# Designing a minibinder against a STAS/SEC14 domain-containing protein

The surface covered by this binder belongs to a STAS/SEC14 domain-containing protein from Sandaracinus amylolyticus. It spans an arginine-rich helical stretch and a largely hydrophobic helix that runs into a proline-rich loop. The 87-residue binder lays two helices across it.

Target sequence: MPMESTVYGQDEHLLYARIGPVVVAQVLPDHTDASFEIYLSALERELGARREDERVAVLFYVPGGGTWDAGRRKRVNDVLARYVVKRRRTTSVWVLCTPSAATRGVATALFWVVPPPYEYRIRADLGAGLEDVREKHPDFSPSAFSSELARITRRR

Starting binder: SDEEKEEDKEYKEELERRIERAKRRLEELKEILKRMKAAGSDPGEIALLIELLSLAEDYIHSEISQYKYVKEAIDRDDDDDDDDDDD

Structure prediction before any mutation:
């Protein structure tokens, strides 16, 4: 059965979409200021549209690693704070997928200080993260998700 | 609903504990940085810890903002319950 999807924002270097029970953000290291504005707008739109009674997995796929500067972090965190009640109630698991060991180390240390308000996982690859989603969403199909993600991101 | 209201109050209290714990852990990291600088530790390790401190400070500020939004949500529910009473 094909997964339903909604693209909230996309450019060459960024995707923010809902695919089945998963909110996925793919962020490349060469994204621009314009890419960040798309991300921020998509973040607010998805959170606004998300129903209070949904269960969603949040998946951050950061293949090149890295973190945002302080200014961008503040803007993202301001949005996240406004939606904290909805985020806490609706998030089944939050997953960071990145092959960057440095980024995983920073995230691990950060979450020791300030853990997320929901279950979280830090994984080296997307496949492991999709298994974390299946643990929380038993009907979730990693292959169907991957097919839909490939369709959304295909270039001609 | 009474269940959602109780859950929000429990989360508000959890955030209070989380914020206090995070502030203590941040101060521990600041002390570690001070000692590393005094000992002449590897510059790369010092830079990493400085970046971590910056991230942690931003996320603690975010948790404080989250606490305010949770408190506002609780206060709205309490006002609605009071308005439903036949004063």

All structures and outcomes here are computed, not measured. Each variant is compared with the parent sequence, the best design up to that point. Residues belong to the binder unless assigned to the target.

## E4M+Y11M+R25A

Problem: Does E4M+Y11M+R25A reduce the binder's hold on the target?

Solution: Yes, the predicted hold is greatly reduced. In helix 1, M4 still touches target R89, but M11 trades target V84 and P117 for V85, and A25 cannot make arginine's hydrogen bond to the backbone of target W112. Either loss may matter, and no single replacement can be blamed.

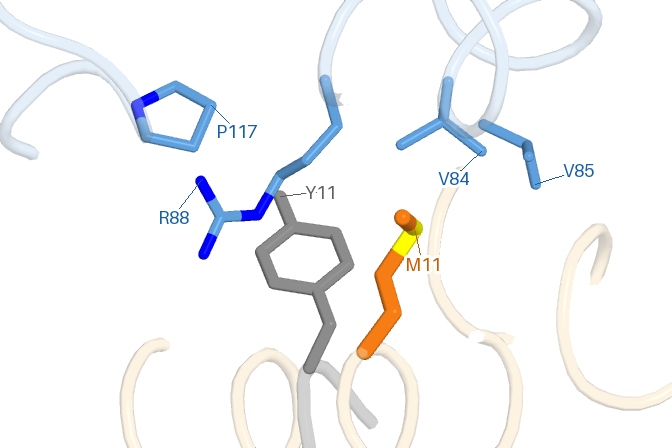
Y11M beside target V84, V85, R88 and P117, with the old side chain gray, the new one orange and target residues blue. These views use one predicted model apiece and draw its polar contacts as dashes; the text goes by what most predictions agree on, which may be fewer bonds.

## Y69K

Problem: Judge the Y69K variant: does binding drop?

Solution: Yes, predicted binding drops sharply. Y69, in helix 2, rests against target A81 and R82, whereas lysine finds no lasting partner. The distant E4 and D8 also lose target R89. A positive charge probably sits poorly beside this arginine-rich stretch.

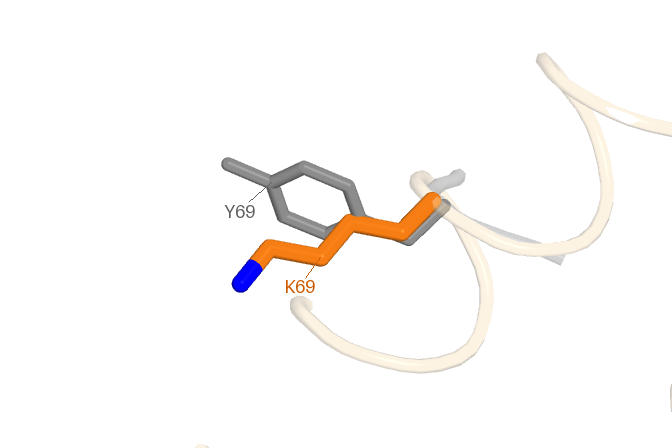
Y69K, with the old binder laid onto the new pose and no target residue close enough to draw.

## R25M+L55D+Y59W

Problem: Does R25M+L55D+Y59W make this a better binder?

Solution: No, it is predicted to be much worse. In helix 2, D55 gains a salt bridge to target R73, and W59 swaps target L110 for N77 and L80. M25 loses target W112, as does L29. A loosened hold on that tryptophan, or a charge beside target L110, could explain the result.

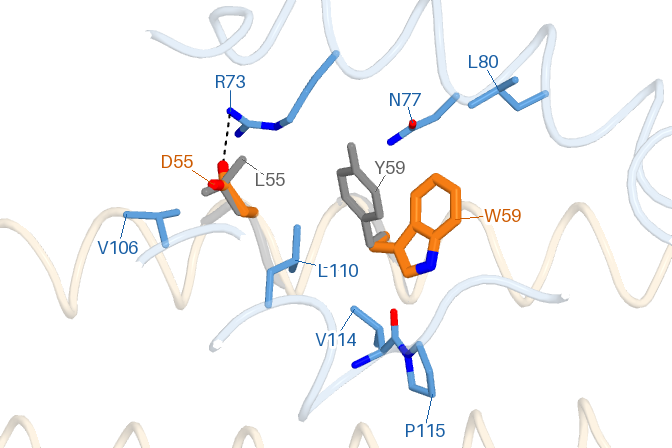
Y59W and L55D among target R73, N77, L80, L110 and V114.

## V70F

Problem: True or false: relative to the parent sequence, V70F would favor binding.

Solution: False; it is predicted to disfavor binding. V70, in helix 2, only grazes target V84 and V85, while phenylalanine presses against both. The added contact does not explain the decline, though the ring may be too bulky here.

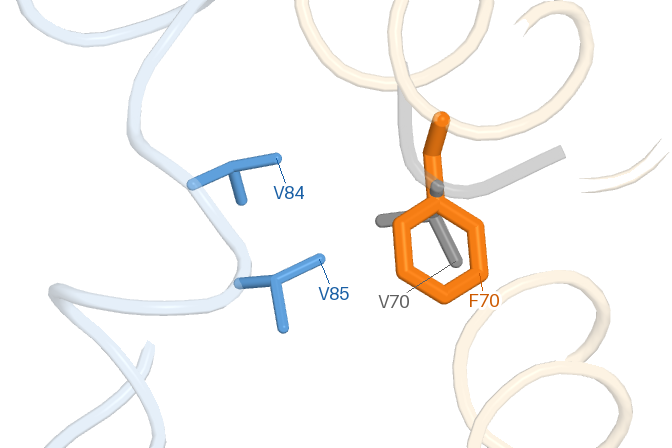
V70F beside target V84 and V85.

## R18H

Problem: Is binding worse or better with R18H?

Solution: Neither; predicted binding is about the same. R18, in helix 1, hydrogen-bonds to the backbone of target P115 and P116. The shorter histidine makes no lasting contact, so these bonds appear dispensable.

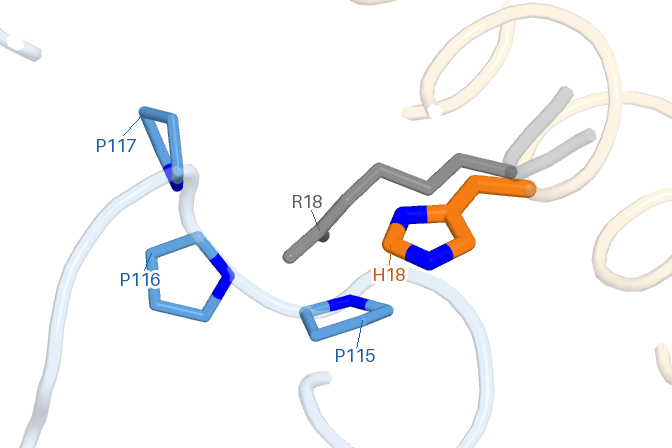
R18H near target P115, P116 and P117.

## E4Q+D8E+A22Q

Problem: Is E4Q+D8E+A22Q a neutral change for binding?

Solution: No, it is predicted to be detrimental. Q4 only brushes target R89, and E8 loses aspartate's salt bridge to it. Further along helix 1, A22 fits against target V113, but glutamine shifts to V114. A larger, polar side chain may suit these valines poorly, although the three effects cannot be separated.

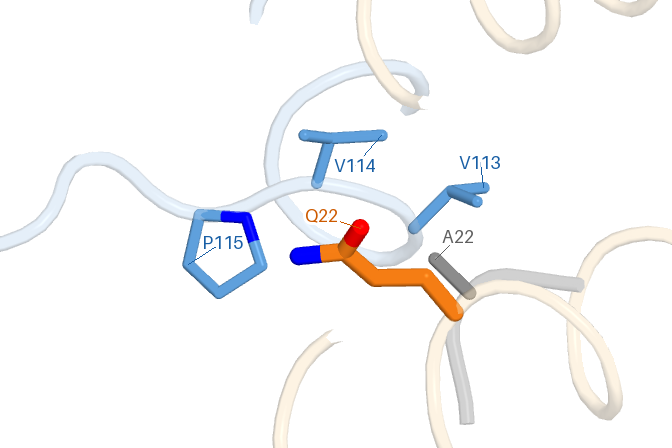
A22Q near target V113, V114 and P115.

## Y11F

Problem: Does Y11F weaken the binder's hold on the target?

Solution: No, the modelled hold becomes firmer. Both rings lie against target V84, R88 and P117, so the contacts alone do not explain the gain. Dropping the hydroxyl may avoid burying a polar group in mostly nonpolar surroundings. Y11F joins the parent sequence.

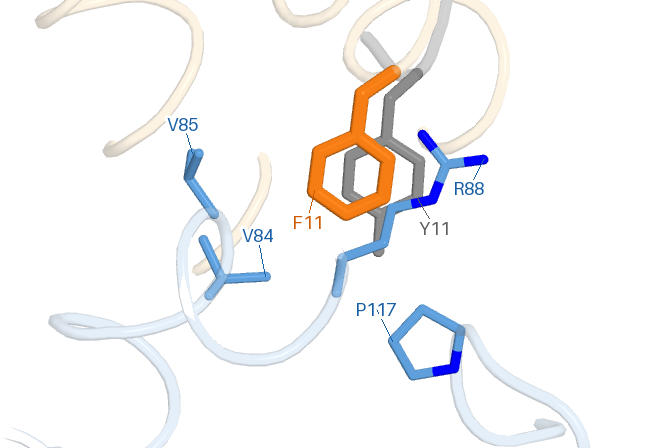
Y11F among target V84, V85, R88 and P117.

## F11I+S62L+S65L

Problem: Judge the F11I+S62L+S65L variant: does binding drop?

Solution: No, predicted binding climbs. I11 leaves target V84 and P117 for V85, keeping R88. In helix 2, S62 touches only target N77, while L62 also reaches L80 and A81, plausibly burying more hydrophobic surface. L65 skims target N77, D78 and A81, and Q66 gains a hydrogen bond to target R87. This variant alone cannot divide the credit, and all three replacements are carried forward.

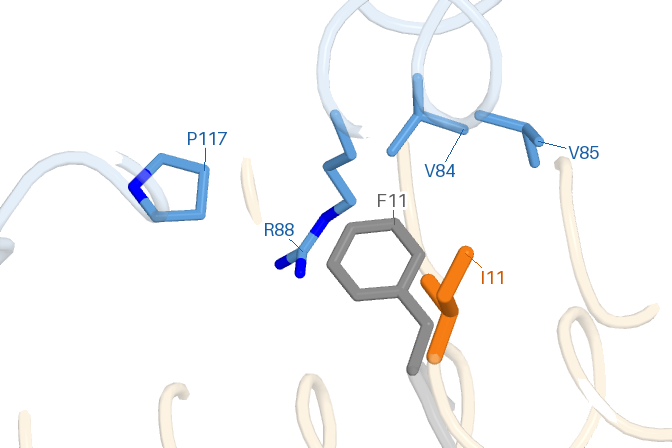
F11I among target V84, V85, R88 and P117.

## E51K

Problem: Does E51K make this a better binder?

Solution: No, it is predicted to be little different. Either side chain at this helix 2 position only grazes target T67, which probably explains why reversing the charge matters so little.

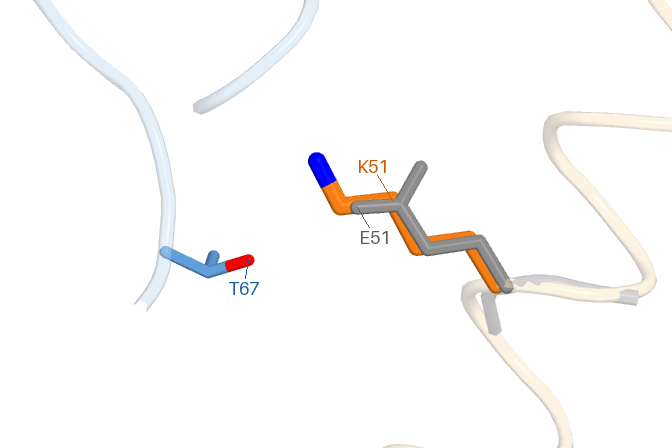
E51K near target T67.

## E63P

Problem: True or false: relative to the parent sequence, E63P would favor binding.

Solution: False; it is predicted to disfavor binding strongly. Proline touches target V114 as glutamate does, but Q66 and Y69 lose their hydrogen bonds to target R87 and the backbone of R82. Lacking a backbone NH, proline probably distorts helix 2 and displaces these neighbors.

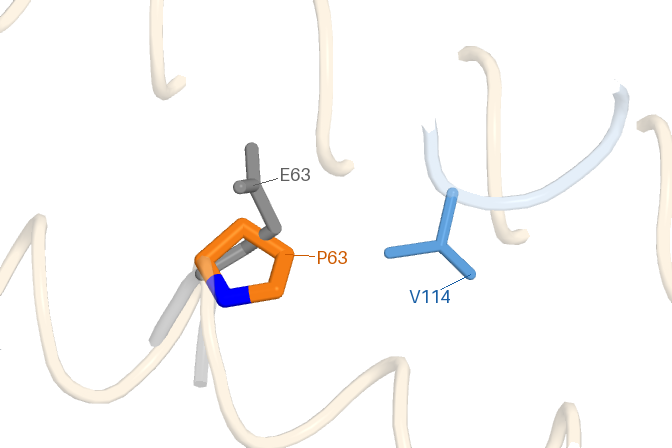
E63P beside target V114.

## E4F

Problem: Is binding worse or better with E4F?

Solution: Neither; computed binding hardly moves. E4 has no lasting target contact in the current parent sequence. Phenylalanine reaches target R89, but a contact at this outer end of helix 1 seems to add little.

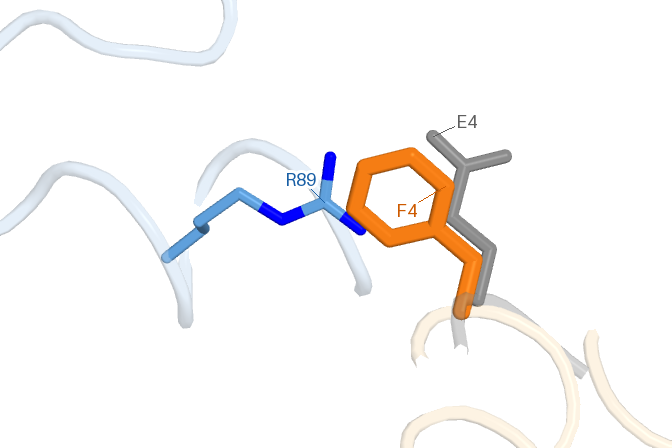
E4F beside target R89.

## R18Q+I32E+D58S

Problem: Is R18Q+I32E+D58S a neutral change for binding?

Solution: Yes, it is predicted to be roughly neutral. Q18 gives up the hydrogen bond to target P115 but removes a positive charge near target R88. Position 32, in helix 1, stays out of contact. In helix 2, S58 replaces a salt bridge to target R73 with a hydrogen bond. Small gains and losses may cancel.

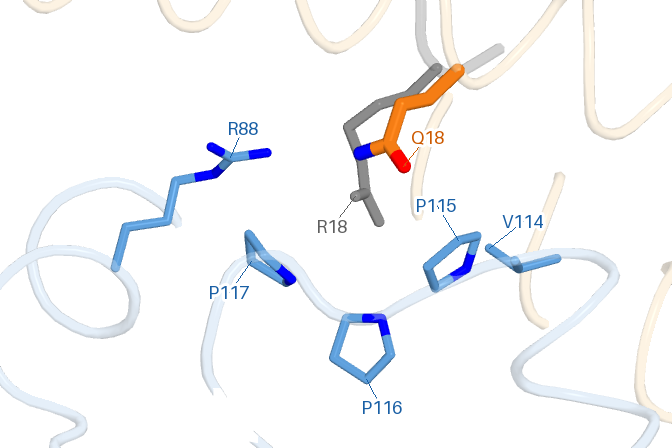
R18Q near target R88, P115 and P117.

## Y67L

Problem: Does Y67L reduce the binder's hold on the target?

Solution: No, the predicted hold is essentially unaffected. Neither residue at this helix 2 position engages the target steadily. Y69 loses its hydrogen bond to the backbone of target R82, at no evident cost.

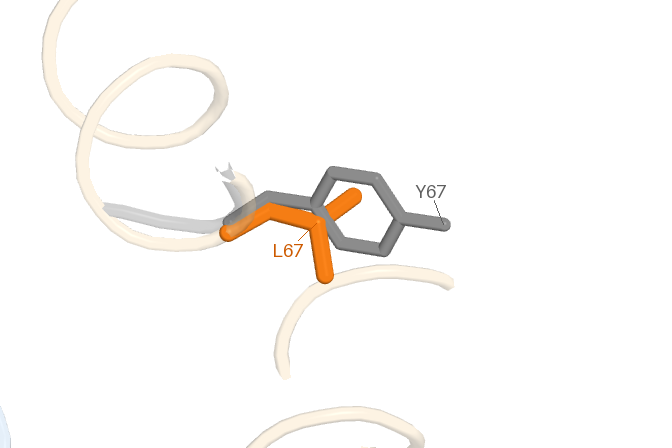
Y67L, with no target residue close enough to draw.

## L15N+L52Y+V70L

Problem: Judge the L15N+L52Y+V70L variant: does binding drop?

Solution: Yes, predicted binding drops steeply. In helix 2, L52 lies against target A109 and L110, but tyrosine keeps only A109. Positions 15 and 70 remain marginal contacts, while I11 loses target V85 and R88, and E7 loses its salt bridge to target R89. The polar N15 might unsettle helix 1, or the larger side chains might fit badly.

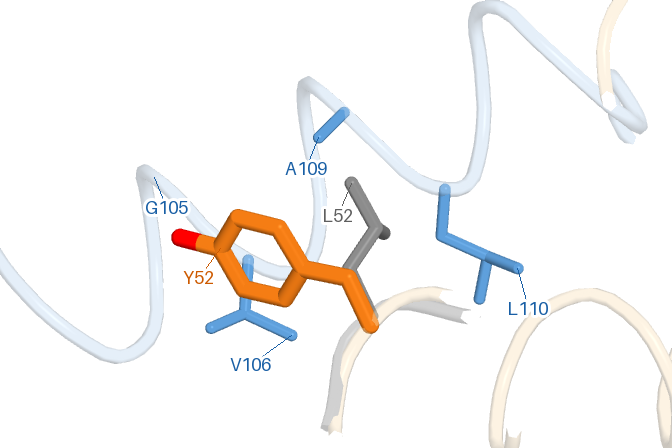
L52Y near target V106, A109 and L110.

## S41D

Problem: Does S41D make this a better binder?

Solution: No, the prediction is much the same. Position 41 lies in the loop between the binder's helices, where neither serine nor aspartate has a lasting target partner.

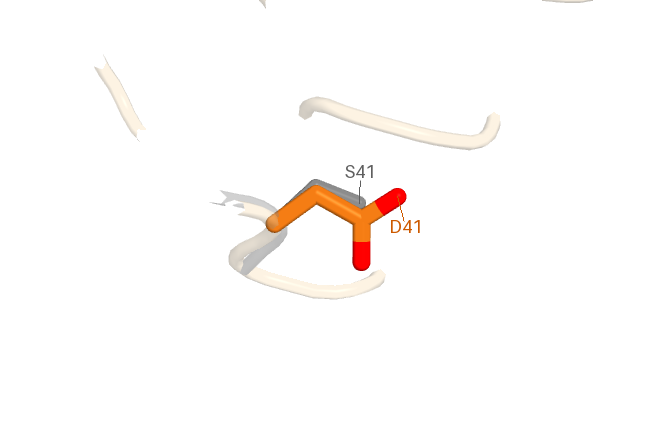
S41D, with no target residue close enough to draw.

## Y69M

Problem: True or false: relative to the parent sequence, Y69M would favor binding.

Solution: False; predicted binding is largely unaffected. Methionine gives up target V84 and the hydrogen bond to R82, but lies against target A81 and R82. Set beside Y69K, made in an earlier parent sequence, this suggests that uncharged packing matters more than the ring.

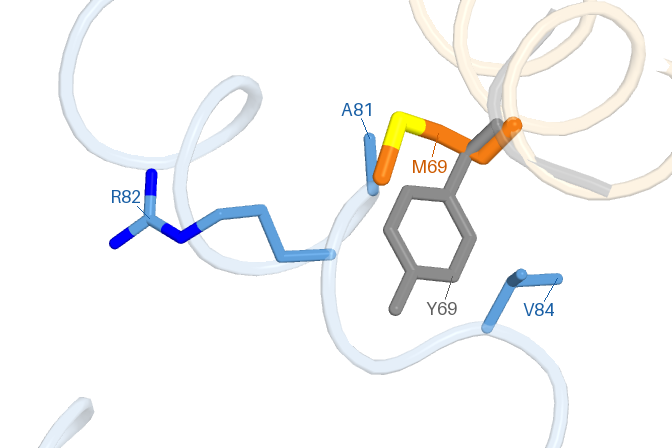
Y69M beside target A81, R82 and V84.

## E63D

Problem: Is binding worse or better with E63D?

Solution: Neither; modelled binding stays about level. The shorter aspartate scarcely reaches target V114. That contact therefore seems minor, supporting the idea that proline's penalty here comes from the backbone.

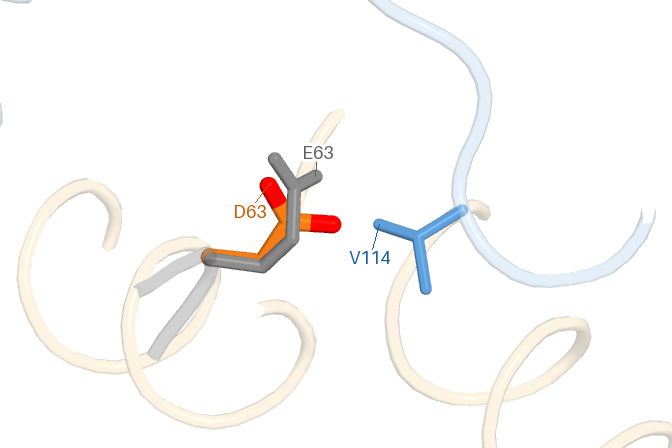
E63D near target V114.

## I11F

Problem: Is I11F a neutral change for binding?

Solution: Yes, it is predicted to be about neutral. Phenylalanine trades target V85 for V84 and P117, and D8 takes over from E7 in pairing with target R89. Since the two residues perform alike at position 11, the earlier gain from F11I+S62L+S65L probably comes from one or both leucines.

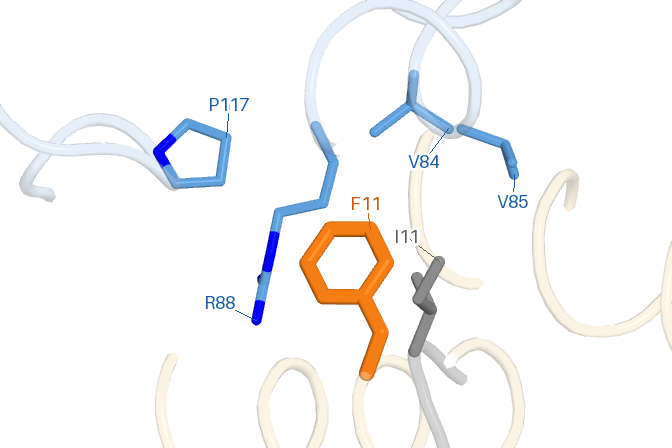
I11F among target V84, V85, R88 and P117.

## The resulting design

The best design overall carries Y11I+S62L+S65L relative to the start. It is predicted to bind better, and its interface is modelled with confidence.

Final binder: SDEEKEEDKEIKEELERRIERAKRRLEELKEILKRMKAAGSDPGEIALLIELLSLAEDYIHLEILQYKYVKEAIDRDDDDDDDDDDD

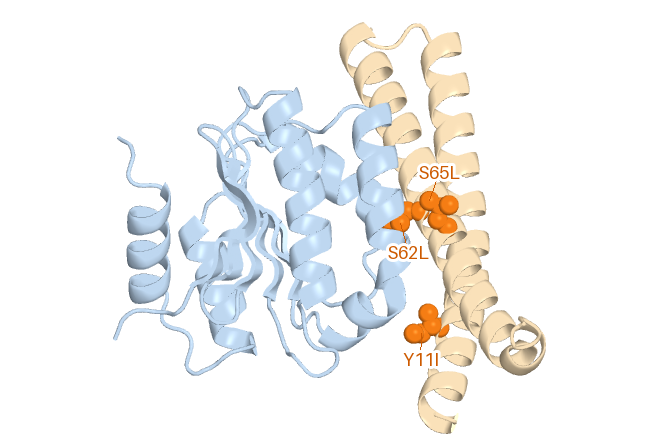
The whole final complex, with the target pale blue, the binder pale orange and side chains that differ from the start as orange spheres.

## What this target wants from a binder

The predictions favor nonpolar packing along the target's arginine-rich stretch: phenylalanine or isoleucine at position 11 near target R88, tyrosine or methionine at 69 against target R82, and the leucine pair at 62 and 65, with L62 covering target L80 and A81.

On the target's hydrophobic patch, from A109 to V114, they favor keeping A22, R25, L52 and Y59, with R25 hydrogen-bonding to the backbone of target W112, and keeping L55 beside target R73. This evidence is less direct, because these residues are replaced only in combinations.

Positions 4, 18, 41, 51 and 67 tolerate the single replacements tried, and extra contacts alone do not ensure a predicted gain. The predictions argue against proline at 63 within helix 2, lysine at 69 near the target's arginines, and phenylalanine at 70.